Minibinder mutations against a DUF2267 domain-containing protein

The target is a DUF2267 domain-containing protein from Actinomycetes.

Target sequence: MKYNEFIEAVAGRVGGSQDEAAVLAVAVLATLAERLTADEAHDLSSELPKALQGPLRGRRSRPAEAFGVDEFVRRVAERAGVGPDRARVGTRAVFATLHEAVSGGEFRDVVAQLPPEFADLIETVPRHTRAPG

Starting binder sequence: SKDERQVRAATVVASKTYIEFIPEIPTDDEIRRFVVEDSDITKPDVVERIVRRARAQIDAAFARRAA

Predicted starting complex, target first:
């Protein structure tokens, strides 16, 4: 999946602008880099377009942190400058887009490092049409 | 326009990368490579608009840190 396609897919899933989708994508990837082992974050980044690799590679030397879904969403909200509900929607949108963008094996490897409480975030999120306007 | 939406989104990603994750002031060529690699953004004028805007945001952020 190309960079532009990734951002458009996130925007379609959150029902928002491409600007907001870009902010949310970076926020989720950066938070994911803290939650995954450095090796898994690097492997995930290798299946993403160049523009999206920075958040996952910028934390390579740090050990994985063991936080749950509430802290994950809180960090996304803080990074993206949005409320917790919007951060949760954005997190689901990014995970669903990652599922499309990377190999099934790579996505399963990511999910395997996440505790079961992440199940709600990993559920498939359909793309929305533009809001009526 | 579609081009303007692409410019805004790619500018956000490029600027955040160099401000937050690679905290160094990049050259225009580094930003350009960052934007073009693995993307559907092929129009030269769109690419140059992203480079210009991202550079401006990166420079402003570093100036704020220096002040």
């Amino acid at each position: 999946m190309k960079y532009n396609e990734f951002i458009e897919a996130v925007a379609g899933r959150v029902g928002g602008s491409q600007d907001e989708a870009a902010v949310l994508a970076v926020a989720v990837l950066a938070t994911l880099a803290e939650r995954l082992t450095a090796d898994e974050a690097h492997d995930l980044s290798s299946e993403l377009p160049k523009a999206l690799q920075g958040p996952l590679r910028g934390r390579r030397s740090r050990p994985a942190e063991a936080f749950g879904v509430d802290e994950f969403v809180r960090r996304v909200a803080e990074r993206a400058g949005v409320g917790p509900d919007r951060a949760r929607v954005g997190t689901r949108a990014v995970f669903a887009t990652l599922h499309e963008a990377v190999s099934g094996g790579e996505f399963r490897d990511v999910v395997a490092q996440l505790p079961p409480e992440f199940a709600d975030l990993i559920e498939t999120v359909p793309r929305h049409t533009r809001a009526p306007g | 326009s579609k081009d303007e939406r692409q410019v805004r989104a790619a500018t956000v990603v490029a600027s955040k990368t160099y401000i937050e994750f690679i905290p160094e002031i990049p050259t225009d060529d580094e930003i350009r490579r960052f934007v073009v690699e693995d993307s559907d953004i092929t129009k030269p004028d769109v690419v140059e608009r992203i480079v210009r805007r991202a550079r401006a945001q990166i420079d402003a952020a570093f100036a704020r840190r220096a002040a």

All structures and binding effects described here are computed predictions, not laboratory measurements.

The first candidate makes p.Gln6Arg in helix 1 of the binder, where the glutamine grazes target Asn4 and Gln18. The predicted binding call is a large gain, and this becomes the baseline. Arg6 keeps those light contacts and also reaches target Glu8, suggesting a favorable charge pairing. Elsewhere, binder Glu37 gains a salt bridge to target Lys50, and binder Asp40 a hydrogen bond to target Asn4. Target Tyr3 trades a hydrogen bond with the binder backbone at Ala9 for one at Val35, and loses contact with binder Val13.

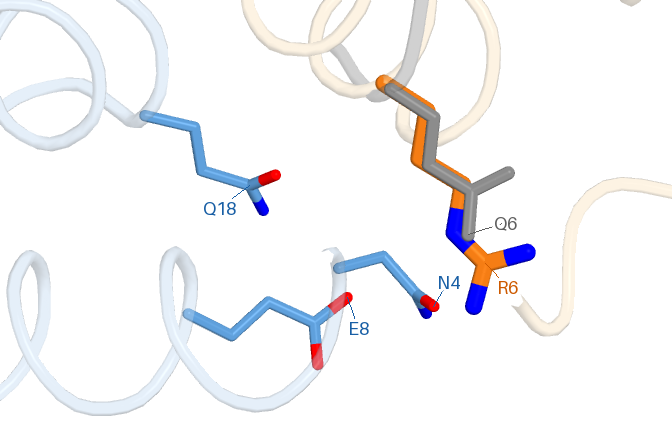
The p.Gln6Arg site, with the old side chain gray, the new one orange, and target Asn4, Glu8 and Gln18 blue. These views use one predicted model apiece and draw its polar contacts as dashes; only those that persist from model to model count as bonds in the text.

The next candidate pairs p.Lys16Glu with p.Ile41Leu. The helix 1 lysine lies against target Val23 and Val26, while the loop isoleucine brushes target Tyr3. Predicted binding deteriorates sharply. No reliable pose emerges; glutamate may cover the valines less well than lysine's longer hydrocarbon stem, but either mutation could be responsible.

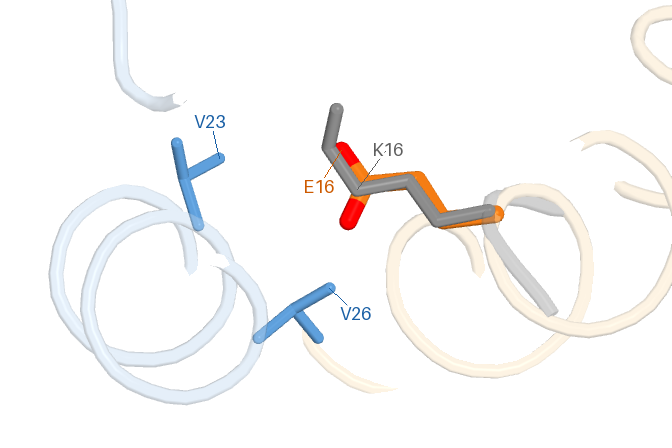
The p.Lys16Glu mutation overlaid on the baseline pose, with target Val23 and Val26.

In helix 1, p.Ala9Glu replaces a methyl group that rests against target Gln18. This variant is expected to bind far more weakly than the baseline. Its placement is uncertain, though a tight space that excludes a longer, charged side chain would explain the loss.

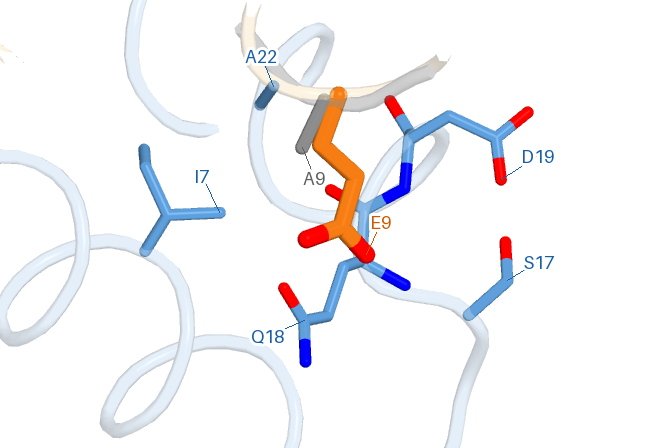
The p.Ala9Glu mutation on the baseline pose, near target Gln18, Asp19 and Ala22.

The p.Val35Pro mutation falls in helix 2, where the valine's backbone hydrogen-bonds to target Tyr3. It is predicted to strongly disfavor complex formation. The model finds no dependable arrangement. Proline lacks the amide hydrogen that a helix uses and may distort this stretch.

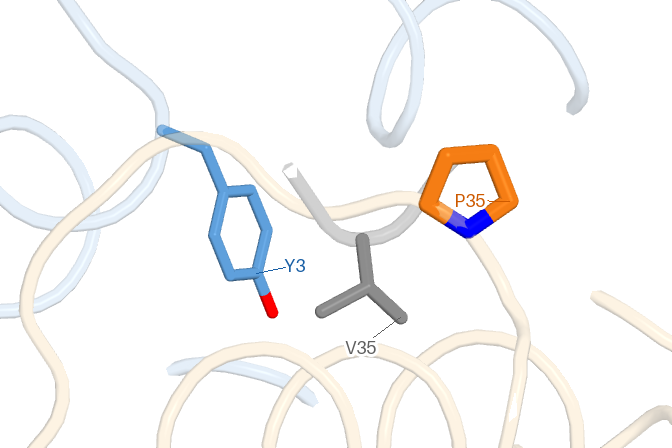
The p.Val35Pro site with target Tyr3.

Another candidate combines p.Arg8Leu and p.Phe21Trp in helix 1. The arginine touches target Asp19, and the phenylalanine covers target Val26, Ala30, Gly54 and Pro55. The computed call is a large loss, with no trustworthy pose. Leucine removes a positive charge beside an acid and tryptophan may overfill the nonpolar patch, but their effects cannot be separated.

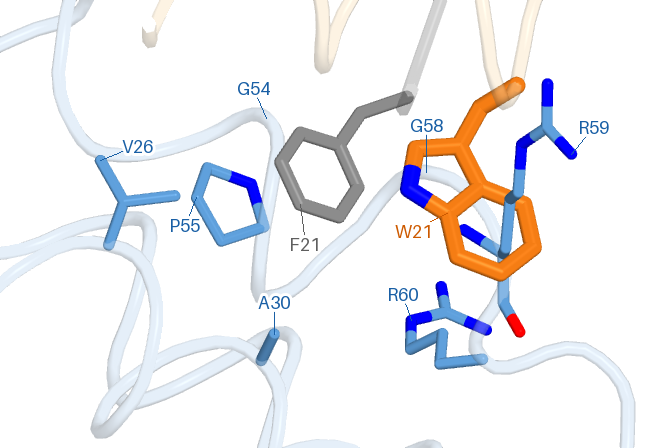
The p.Phe21Trp mutation on the baseline pose, near target Val26, Ala30, Gly54 and Pro55.

With p.Arg6Glu and p.Asp38Thr, both helices change. The arginine lightly touches target Asn4, Glu8 and Gln18. The aspartate shares a backbone-to-backbone hydrogen bond with target Tyr3, contacts target Pro49 and hydrogen-bonds to the backbone of target Lys50. Modelled binding deteriorates greatly, leaving the new contacts unresolved. Repulsion from target Glu8 and loss of the aspartate's side-chain hydrogen bond are both plausible causes.

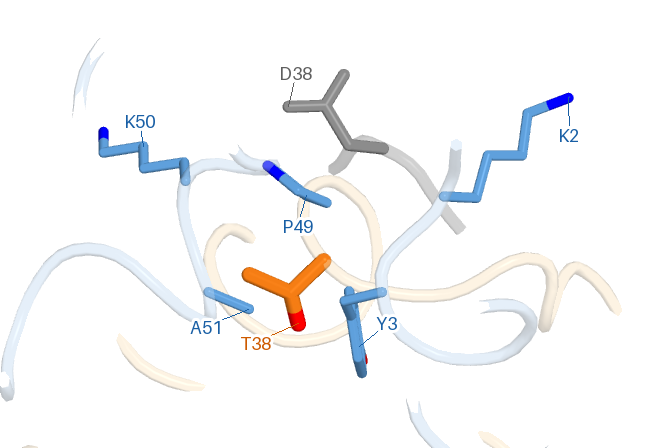
The p.Asp38Thr mutation on the baseline pose, near target Tyr3, Pro49 and Lys50.

The pair p.Arg8Asn and p.Asp38Trp replaces the arginine beside target Asp19 and the aspartate that engages target Tyr3, Pro49 and Lys50. The result is predicted to be a much weaker binder than the baseline. It cannot be placed reliably. Asparagine gives up charge and reach, while tryptophan may crowd a site suited to a small hydrogen-bond acceptor.

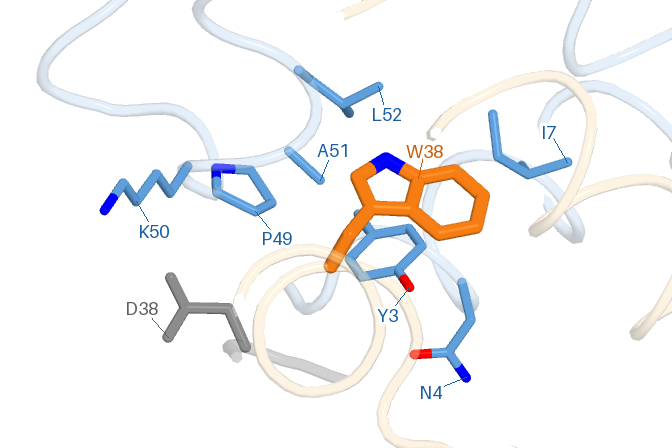
The p.Asp38Trp mutation on the baseline pose, near target Tyr3, Pro49, Lys50 and Ala51.

In helix 2, p.Glu37Asp shortens the side chain that forms a salt bridge with target Lys50. The model suggests that this heavily disfavors complex formation, and gives no clear pose. Since the charge is unchanged, reduced reach or aspartate's lower helix propensity may be the cause.

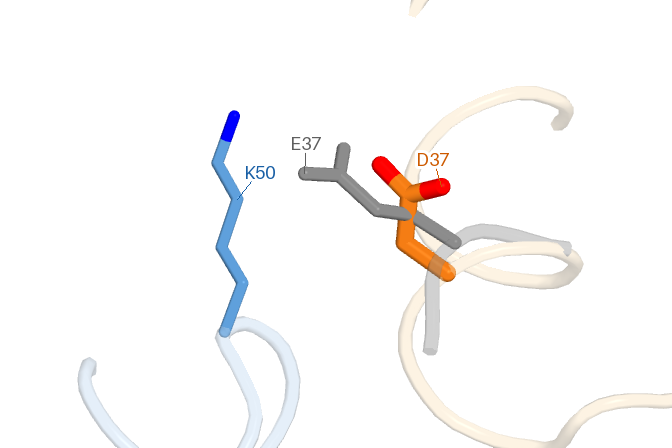
The p.Glu37Asp mutation on the baseline pose, with target Lys50.

The p.Ala9Arg candidate puts a positive charge where the alanine meets target Gln18. The predicted call is a steep loss, without a settled pose. Glutamate and arginine fare alike here, which points to size rather than the sign of the charge.

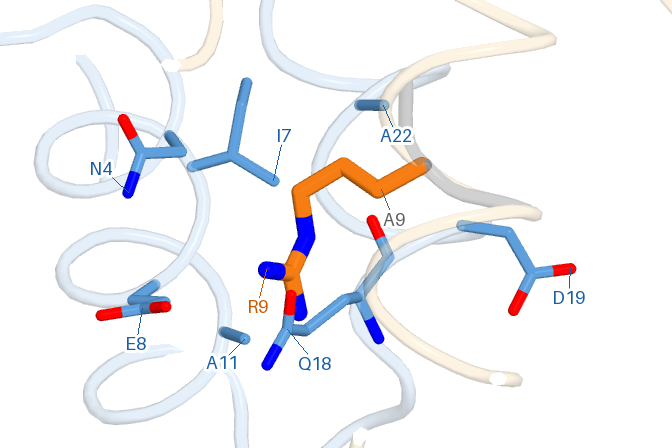
The p.Ala9Arg mutation on the baseline pose, near target Ile7, Gln18 and Asp19.

Early in helix 1, p.Arg5Ile replaces an arginine that only skims target Gln18. Computed binding deteriorates markedly, and the complex is poorly defined. So light a contact does not explain this, although a beta-branched, nonpolar residue may sit badly in a polar stretch of helix.

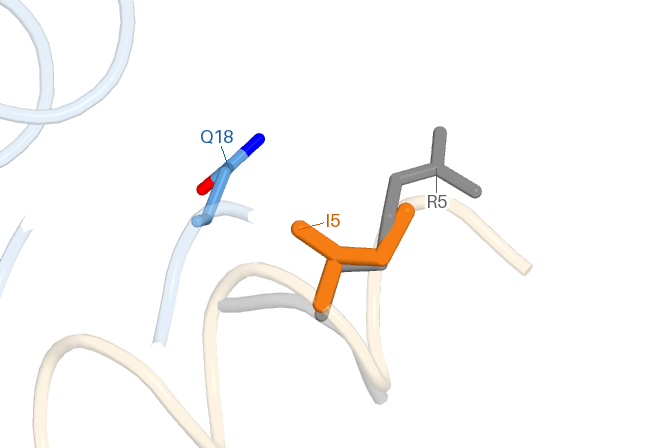
The p.Arg5Ile mutation on the baseline pose, with target Gln18.

Also in helix 1, p.Lys16Leu comes with p.Ile19Val. The lysine lies on target Val23 and Val26, and the isoleucine has no lasting target contact. This variant is expected to bind far less well than the baseline, and its pose is unclear. Leucine should suit valines, so lysine's reach or charge may matter, or the smaller residue 19 may loosen the binder's fold.

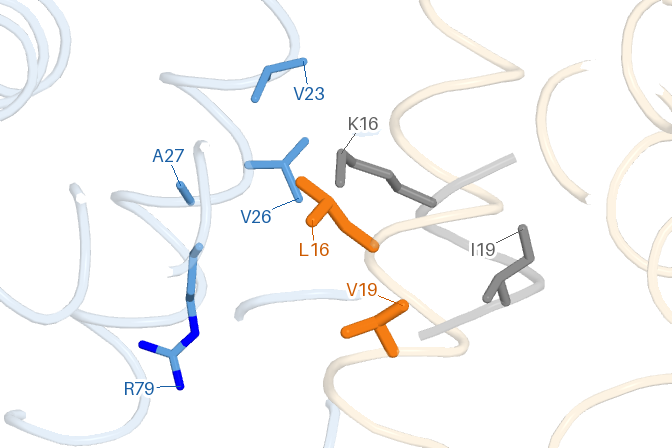
The p.Lys16Leu and p.Ile19Val sites with target Val23, Val26, Ala27 and Arg79.

The next candidate joins p.Arg8Tyr, at the contact with target Asp19, to p.Val36Met, at a helix 2 position with no consistent target partner. Together they are predicted to strongly disfavor complex formation. No credible pose results. Lost attraction to target Asp19 is one possibility, but the methionine could also contribute.

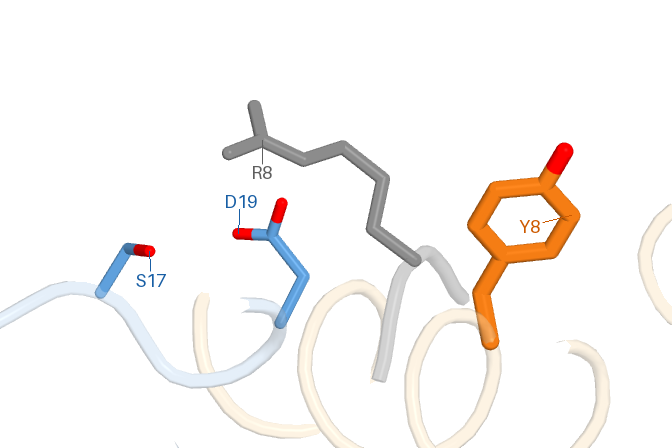
The p.Arg8Tyr mutation on the baseline pose, with target Ser17 and Asp19.

The pair p.Arg5Glu and p.Ser39Met changes the arginine grazing target Gln18 and a helix 2 serine lying against target Tyr3. The predicted call is a gain, and both mutations join Arg6 in the baseline. Binder Glu5 rests on target Gln18 and hydrogen-bonds to its backbone, which an isoleucine side chain cannot do. Binder Met39 spans target Tyr3 and Ala51, probably burying more nonpolar surface. Either mutation could supply the gain. Among other shifts, binder Val13 moves from target Ala51 to Tyr3 and Leu52, binder Lys16 leaves target Val23, and binder Val35 loses its hydrogen bond to target Tyr3.

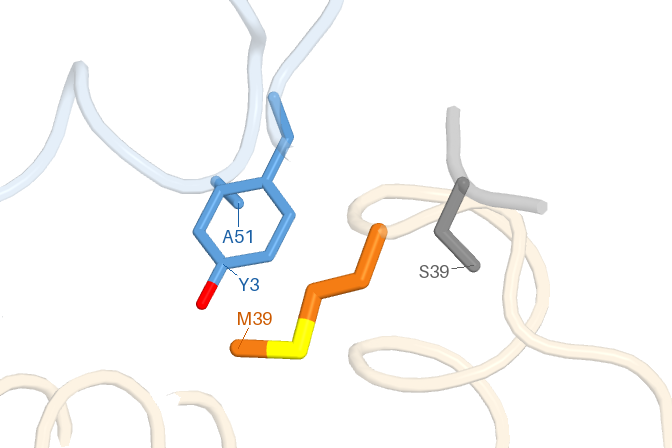
The p.Ser39Met site with target Tyr3 and Ala51, the previous binder overlaid on the new pose.

On this baseline, p.Met39Tyr puts an aromatic ring where methionine touches target Tyr3 and Ala51. Predicted binding deteriorates severely, with no dependable placement. A rigid ring may not fit a space that accepts small serine or flexible methionine.

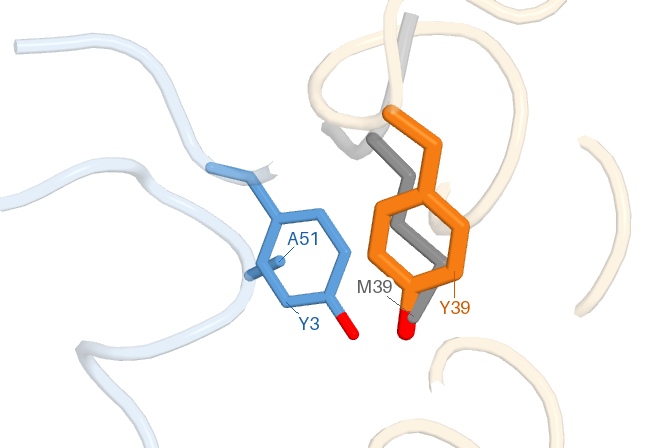
The p.Met39Tyr site with target Tyr3 and Ala51.

The p.Phe21Val mutation replaces the ring covering target Val26, Ala30, Gly54 and Pro55. This variant is modelled as a far weaker binder than the baseline. Valine retains target Gly54 and Pro55 but loses Val26 and Ala30, apparently being too short to bridge the patch.

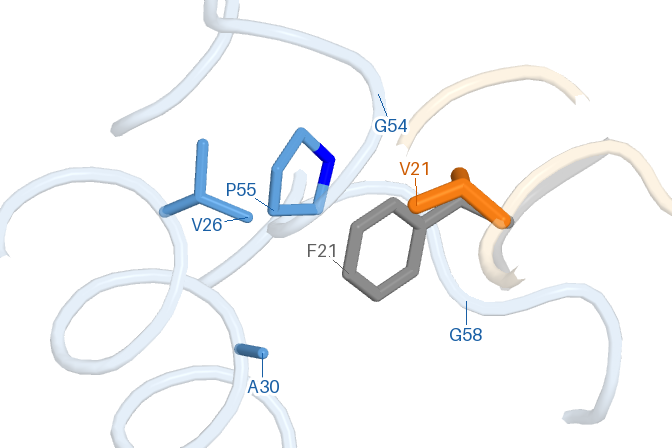
The p.Phe21Val site with target Val26, Ala30, Gly54, Pro55 and Gly58.

Another candidate couples p.Arg8Tyr with p.Phe21His. In this baseline the arginine forms a salt bridge with target Asp19, and the phenylalanine covers the same nonpolar patch. The pair is predicted to disfavor complex formation. Tyrosine still touches target Asp19 but cannot form the salt bridge, while the smaller, more polar histidine keeps only target Gly54 and Pro55. Either loss may account for the result.

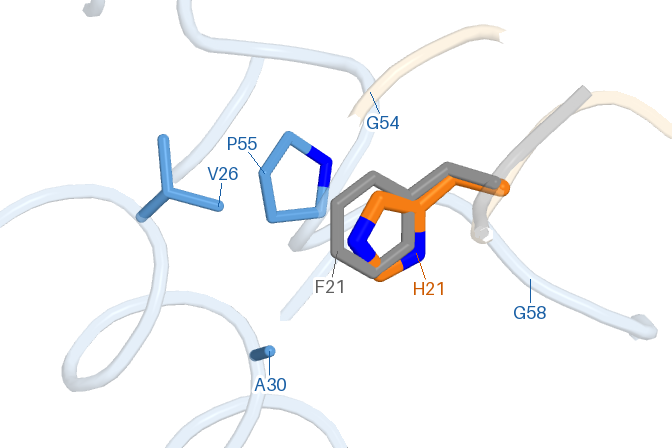
The p.Phe21His site with target Val26, Ala30, Gly54, Pro55 and Gly58.

The best design overall carries p.Arg5Glu, p.Gln6Arg and p.Ser39Met. Its interface is modelled with confidence, and it is predicted to bind far better than the starting binder.

Final binder sequence: SKDEERVRAATVVASKTYIEFIPEIPTDDEIRRFVVEDMDITKPDVVERIVRRARAQIDAAFARRAA

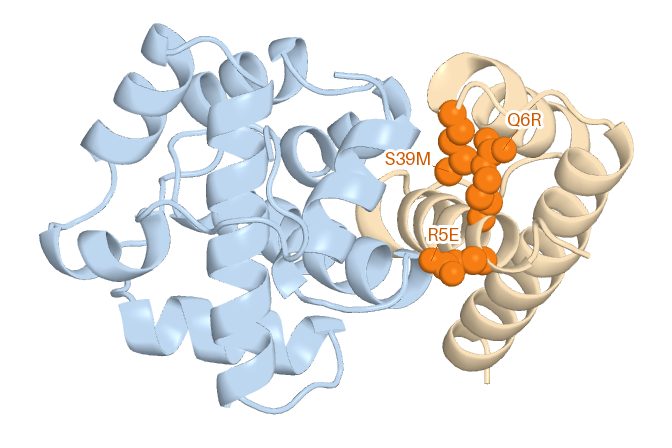
The final complex, with the target pale blue, the binder pale orange and the mutated side chains as orange spheres.

The predictions favor a binder whose helix 1 meets this target first with charged residues and then with nonpolar surface. Binder Arg6 near target Glu8 has the clearest support, alongside binder Glu5 at the backbone of target Gln18 and binder Arg8 opposite target Asp19. Small binder Ala9 fits against target Gln18 and Asp19, while binder Val12, Val13 and Lys16 cover target Tyr3, Ala22, Val23, Val26 and Leu52. Binder Phe21 supplies a nonpolar ring wide enough to bridge from target Val26 and Ala30 to Gly54 and Pro55.

In binder helix 2, the predictions favor keeping Phe34, Glu37 and Asp38 near target Lys50 and Ala51, with flexible binder Met39 against target Tyr3. They argue against long charged residues at binder position 9, isoleucine at 5, valine at 21, proline at 35, a shorter acid at 37 and tyrosine at 39. Replacing binder Arg8, Lys16 or Asp38 also looks unfavorable, though that evidence comes only from paired mutations.